Side-chain recognition between a minibinder and a bacterial carrier domain

The target was a carrier domain-containing protein from Chromobacterium.

Target sequence: MTNEKTISTTPPQAGGAPQAKAANPRQWLHGRLRQLLAEDGELNPTENLMYYGLDSLRLMTLAAELNARGIPVRTEELSRSPTLADWEALLDARQADA

Starting minibinder sequence: NDIISSEDYKEFVKISEKLLRKVVKEKLGDKFVDKIVKFLMKKLIKTELFKKMFEKYKKYKKKGKKALKKFKQRLKNFLNFIVFLFILALN

The two are predicted to dock like this:
Amino acid sequence: MTNEKTISTTPPQAGGAPQAKAANPRQWLHGRLRQLLAEDGELNPTENLMYYGLDSLRLMTLAAELNARGIPVRTEELSRSPTLADWEALLDARQADA
Amino acid sequence: NDIISSEDYKEFVKISEKLLRKVVKEKLGDKFVDKIVKFLMKKLIKTELFKKMFEKYKKYKKKGKKALKKFKQRLKNFLNFIVFLFILALN
Repeated sequence: MTNEKTISTTPPQAGGAPQAKAANPRQWLHGRLRQLLAEDGELNPTENLMYYGLDSLRLMTLAAELNARGIPVRTEELSRSPTLADWEALLDARQADA
Repeated sequence: NDIISSEDYKEFVKISEKLLRKVVKEKLGDKFVDKIVKFLMKKLIKTELFKKMFEKYKKYKKKGKKALKKFKQRLKNFLNFIVFLFILALN
């Protein structure tokens, strides 16, 4: 019933990179988006990512990476409201269901 | 005071249409390109999305040719996403 603590003091788990397993999925998403969009600064969480140059290839790449990390999403779902804030909410919902 | 400069706006629309045509050809081939571009441009120019891109265009144009060239790549990516949404809607 009790969830794992989200702080970095949890014991290491087999099967993943230590920082990837201990990292907040939201933090990973923010960093990955900055890489994909070639943005050095923080993204405005409510700004439409299309203004930063998000295209279908980058969208599909991100969806595939989220699925590989155990967060099931579809490109259609990401495309409906392509903002960091809405995607973070989607990630939270998909992890809570797990 | 909110009247869009007709010259800047017309140029932005021409650039957008030219880039949109390239994207449509790349993703959907040469058939029906003119009809698809005309349809998408008509819908797109009414959107807040497009109006905000025009505001960004004006900013980058004032910064100079190099900044404008970088903006045009972002505009092409934006239009790529628009075509992607169109394809999804056909489903």

All structures and effects on binding described here were computed, and none was tested by experiment.

The first step introduced D2V and F81M into the binder, and the predicted verdict was improved binding. Position 2, in a loop, made no steady contact as either residue. In helix 4, F81 had lain against target M50, L54, D55, L59, S79 and P82, and methionine kept all but S79 and P82. A flexible chain may have suited this largely hydrophobic patch better than a rigid ring, although neither mutation was tested alone. The variant became the template, the design on which further mutations were made.

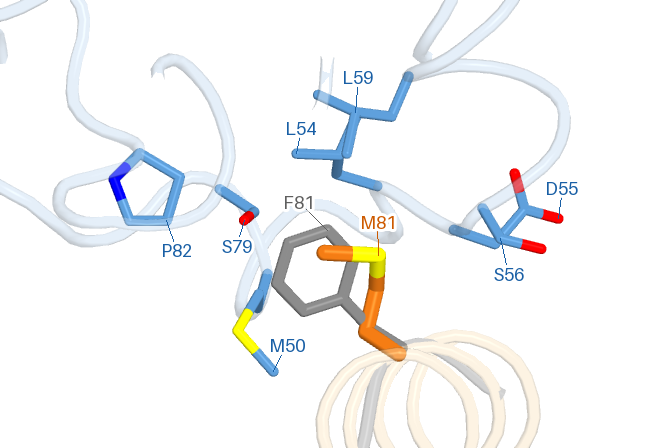
F81M beside target M50, L54, D55 and L59, with the old side chain gray, the new one orange and target residues blue. The close-ups each come from a single predicted structure, whose polar contacts are dashed; some don't hold up in repeat predictions, and the text doesn't count them.

The next step paired M53F with F78I, and the model registered a large regression from the template. Binder M53, in helix 3, had rested on target Y51, and binder F78, in helix 4, on target M50. The variant could not be placed reliably on the target. Both replacements were hydrophobic, which suggested a problem of shape, but either could have been responsible.

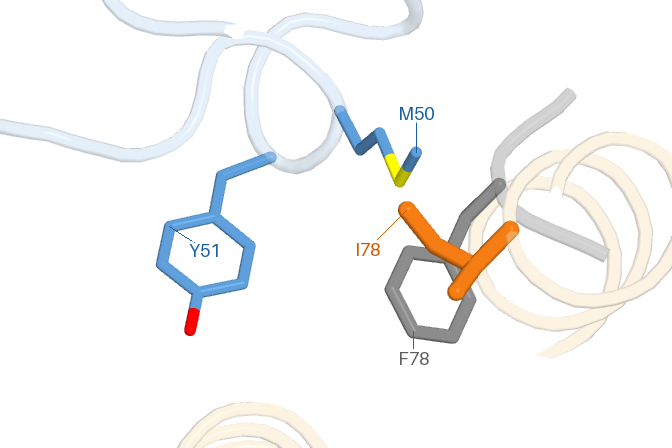
F78I with target M50 and Y51.

With L49I, binding would probably have been compromised. Binder L49, in helix 3, had touched target N48 and Y51 and hydrogen-bonded to Y51 through its backbone. Isoleucine added contact with target M50 but lost that bond, while binder K56 traded its salt bridge to target E47 for a hydrogen bond to the Y51 backbone. Branching close to the main chain may have shifted the helix unfavorably. Leucine was kept.

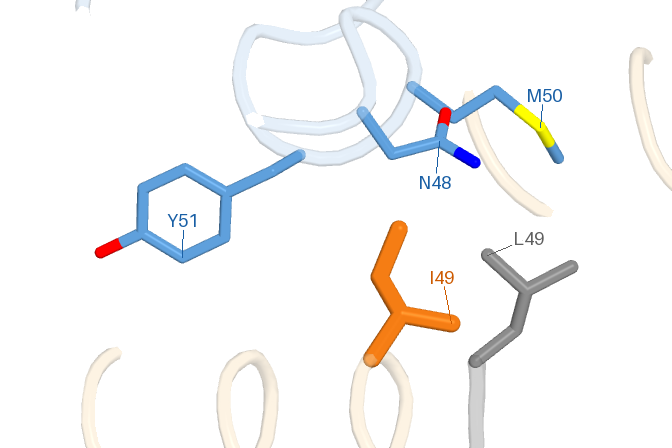
L49I with target N48, M50 and Y51.

The computed outcome of F78L was a large loss of binding. Where the binder's phenylalanine had met target M50, leucine left the complex without a dependable pose. Hydrophobicity alone was apparently insufficient here, and a short, forked side chain may have been unable to follow the same surface.

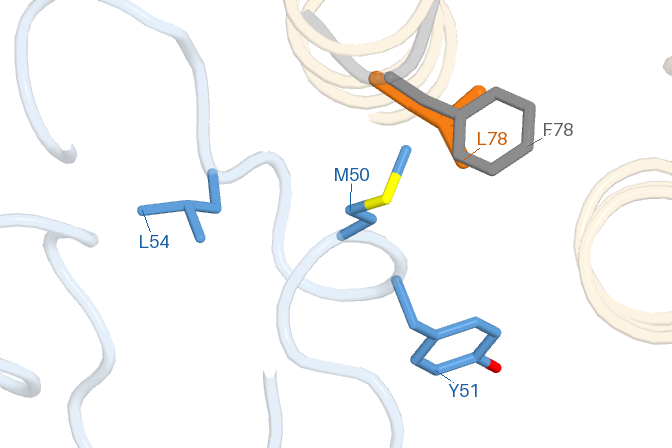
F78L with target M50, Y51 and L54.

According to the model, K27Q with N77L likely diminished binding severely. Binder K27, in helix 1, had hydrogen-bonded to target S56. Binder N77, in helix 4, had lain against target G53 and D55 and bonded to the G53 backbone, which a leucine side chain cannot do. No reliable complex emerged, and the damage could not be divided between the mutations.

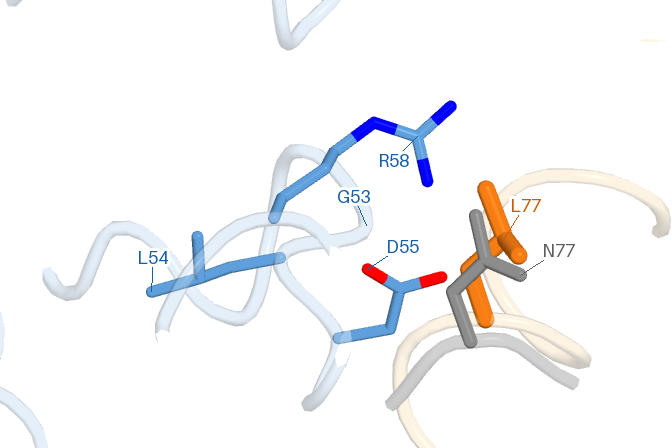
N77L with target G53, L54, D55 and R58.

The predicted affinity of the variant carrying N77L and F84Q came out far behind the template, and its position on the target was uncertain. Besides removing the binder's amide beside target G53, this step replaced the helix 4 ring that had leaned on target S56 with a polar chain. Either exchange could have spoiled the fit.

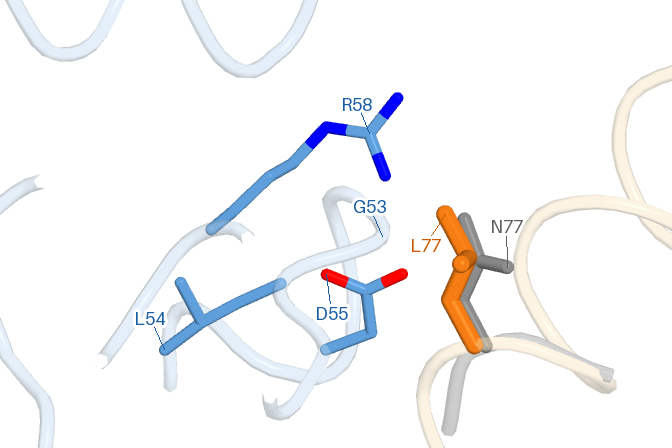
N77L, laid onto the template's pose, with target G53, L54, D55 and R58.

For K56R, the modeled verdict was essentially no change in binding. In helix 3 of the binder, arginine formed the same salt bridge with target E47 and lay against target Y51 as lysine had. Both offer a long aliphatic stem with a positive tip, which probably made them interchangeable. The template retained lysine.

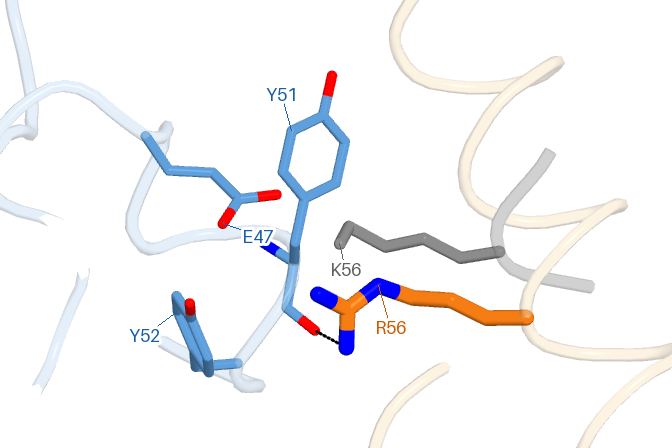
K56R with target E47, Y51 and Y52.

The combination of R74D and M81Y was computed to be a major setback, with no trustworthy bound arrangement. Binder R74, in helix 4, had formed a salt bridge with target E39, bonded to the Y52 backbone and rested on Y52 and G53. Aspartate shortened this side chain and gave it the same charge as E39. Tyrosine, meanwhile, brought a bulky ring and a hydroxyl to the position facing target M50 and L59. Either was a plausible cause.

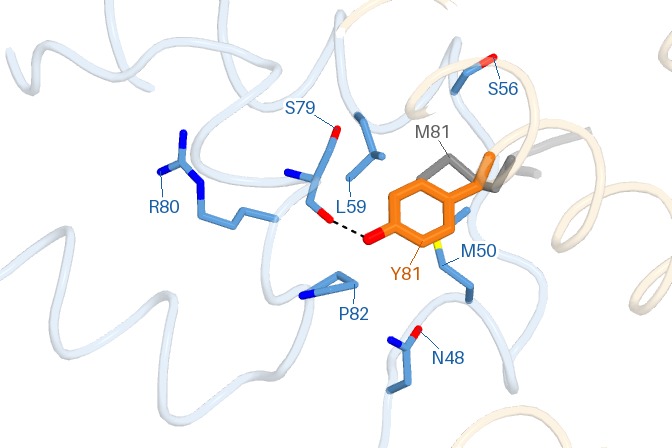
M81Y with target M50, S56, L59, S79 and P82.

Had F78Q and L88V been adopted, binding would probably have been badly impaired. Glutamine put a polar amide where the binder's ring had covered target M50, and valine shortened the helix 4 residue that had reached target E76. The model found no convincing pose. The earlier result with F78L cast suspicion on position 78, without clearing L88V.

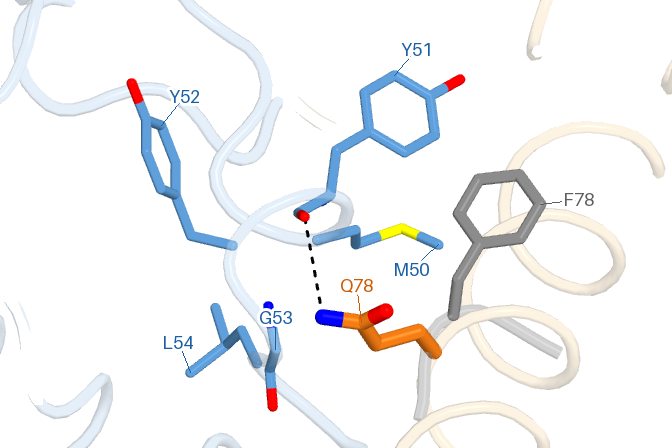
F78Q with target M50, Y51, Y52, G53 and L54.

The predicted outcome of K27M with N77L was a steep loss of binding, again without a well-defined complex. These hydrocarbon-rich side chains were ill equipped to replace the hydrogen bonds to target S56 and the G53 backbone. N77L had now accompanied several different mutations with the same result, which implicated it but fell short of isolating it.

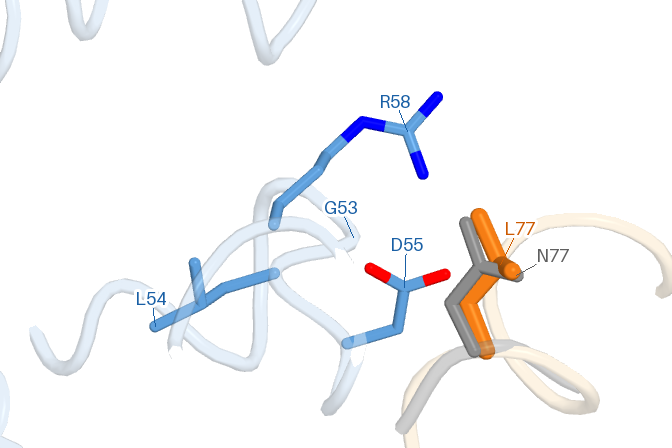
N77L with target G53, L54, D55 and R58.

By the model's estimate, K52M likely weakened binding. This helix 3 residue of the binder lay against target Y51 both before and after, so the contacts did not explain the decline. Lysine had formed a salt bridge with target E47 in the starting design, and its charge may still have helped near that acid. It stayed in the template.

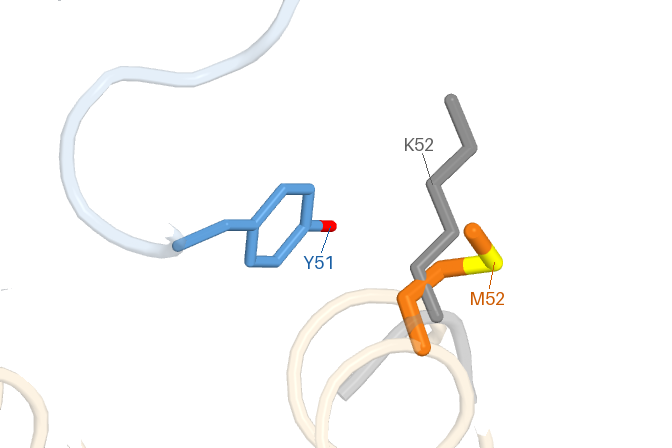
K52M with target Y51.

The computed affinity of the L88F variant fell far behind. The binder's leucine had touched target E76, whereas phenylalanine found no steady partner. Binder R74 gained a hydrogen bond to the target L37 backbone and binder L85 reached target M50, evidently without compensating. The larger ring may have fitted poorly at this edge of the interface.

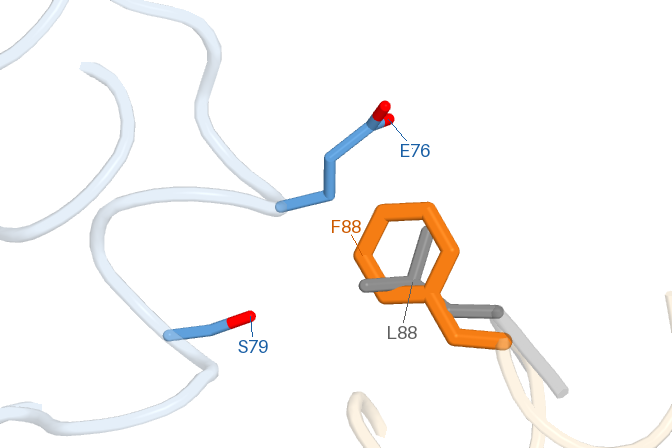
L88F with target E76 and S79.

When K70I was introduced, the predicted verdict was a severe impairment. Binder K70, in helix 4, had only grazed target A38, and isoleucine made no lasting contact. Binder K56 lost its salt bridge to target E47, and binder R74 came away from target Y52 and G53. These shifts did not clearly account for so large an effect. The loss of positive charge near target E39, or isoleucine's lower helix propensity, may have contributed.

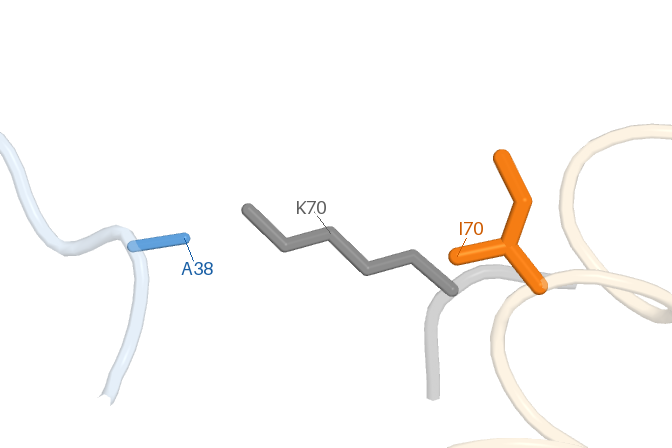
K70I with target A38.

F78W registered in the model as a large regression from the template. Tryptophan preserved the aromatic character of the binder residue facing target M50, yet no reliable pose remained. Its fused rings were probably too bulky, suggesting that this site restricted size as well as shape.

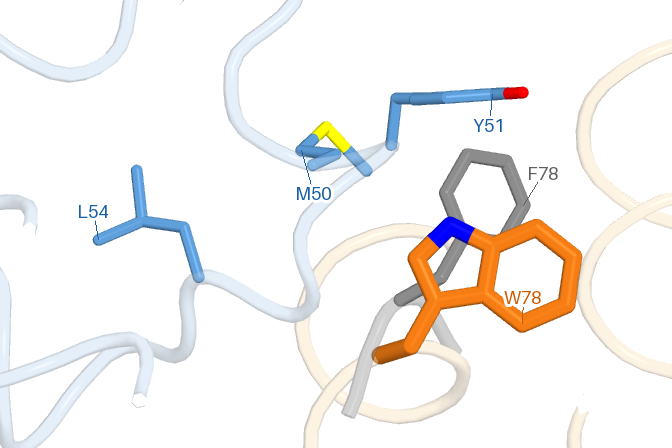
F78W with target M50, Y51 and L54.

With I82T, binding would probably have been improved. The binder's isoleucine, in helix 4, had pressed against target M50, which the smaller threonine only brushed, and binder L85 now reached M50. Binder K56 and R74 gained hydrogen bonds to the backbones of target Y51 and A38, respectively, while losing the same contacts as in K70I, so those losses were not decisive in themselves. Reduced bulk may have let the helix settle more comfortably around M50. This variant became the template.

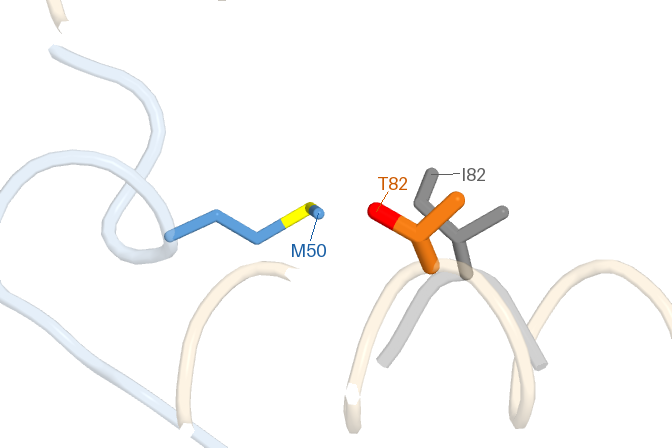
I82T with target M50.

The modeled outcome of F78M was no real change in binding. Methionine lay against target M50 as the binder's phenylalanine had. Binder L88 regained target E76, while binder L49 left target N48 and binder K56 lost its bond to the Y51 backbone. An aromatic ring was thus dispensable, at least alongside T82, perhaps because an unbranched, flexible chain could trace a similar surface. F78 was retained.

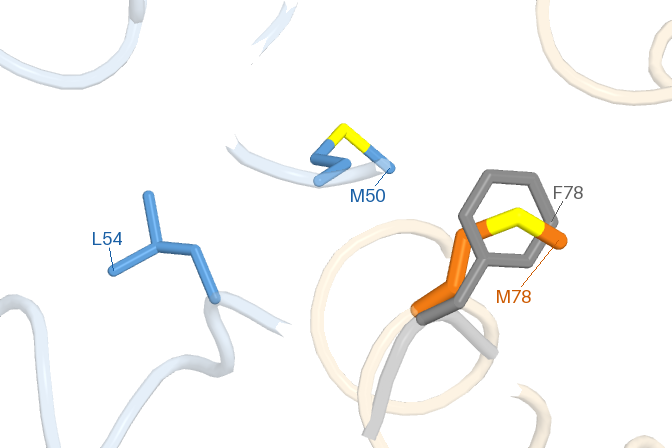
F78M with target M50 and L54.

The model indicated that N77F with F84I likely reduced binding sharply, and it could not settle on a pose. Phenylalanine brought a large ring, with no hydrogen-bonding group, up to the target loop at G53 and D55. Isoleucine shortened the binder side chain that had spanned target S56, L59 and T75. Crowding at one site or a gap at the other could have been responsible.

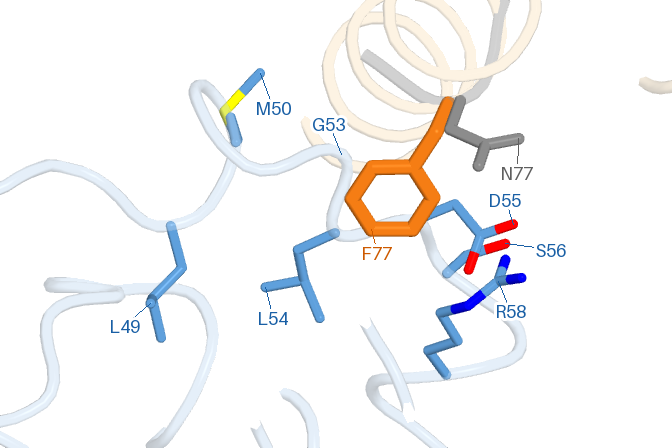
N77F, laid onto the template's pose, with target M50, G53, L54, D55 and S56.

For N77D with F84M, the predicted affinity came out far behind, with no dependable complex. Aspartate matched the binder's asparagine in size, but could not donate a hydrogen bond to the target G53 backbone and placed a negative charge near target D55. Methionine removed the flat face that had covered target L59 and T75. Their separate effects remained unknown.

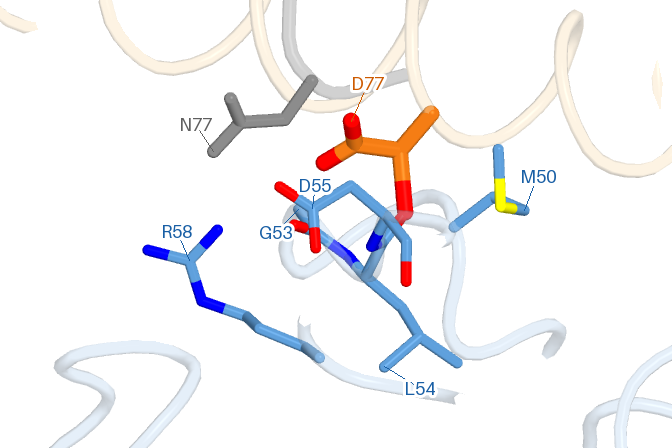
N77D with target M50, G53, L54, D55 and R58.

On introducing N80D, the computed verdict was an improvement. In helix 4 of the binder, aspartate kept asparagine's contact with target D55 and its hydrogen bonds to the side chain and backbone of target S56. Binder R74 returned to target Y52 and gave up its bond to the A38 backbone. Although the new charge lay close to D55, a carboxylate is a strong hydrogen-bond acceptor, and S56 sat at the start of a helix, where backbone NH groups welcome an anion. That advantage may have outweighed the repulsion, and the mutation was kept.

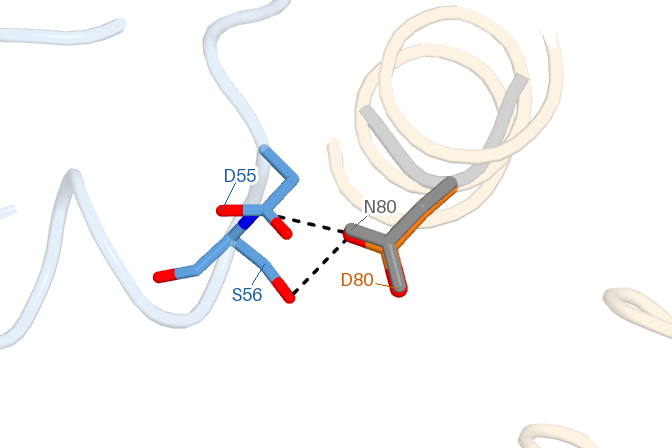
N80D with target D55 and S56.

The best design overall carried D2V, N80D, F81M and I82T. It had a confidently modeled interface and was predicted to bind far better than the starting design.

Final minibinder sequence: NVIISSEDYKEFVKISEKLLRKVVKEKLGDKFVDKIVKFLMKKLIKTELFKKMFEKYKKYKKKGKKALKKFKQRLKNFLDMTVFLFILALN

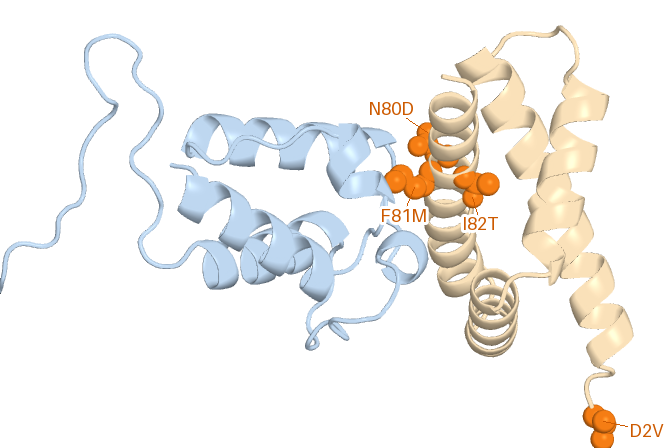
The final complex, with the target pale blue, the binder pale orange and side chains that differ from the start as orange spheres.

The predictions favored a binder whose helix 4 fitted closely over the hydrophobic patch at target M50, L54 and L59. Binder position 78 accepted phenylalanine or methionine, while leucine and tryptophan fared very poorly. Threonine was preferred to isoleucine at 82, and methionine served at 81, although its benefit was never separated from D2V. F84 and L85 completed this surface, and leucine was preferred to phenylalanine at 88.

Around that patch, the predictions favored precise polar partners: aspartate at binder position 80 and lysine at 27 for target S56, asparagine at 77 beside target G53 and D55, and arginine at 74 for target E39. The evidence for binder K27, R74, N77 and F84 came from their contacts and from paired mutations only. In helix 3, binder L49, K52, M53 and K56 gathered around target Y51, with leucine preferred to isoleucine at 49 and either lysine or arginine acceptable at 56. The modeled results argued against trading binder K52 or K70 for the hydrophobic residues tried, and against assuming that a larger or greasier side chain would make a better contact.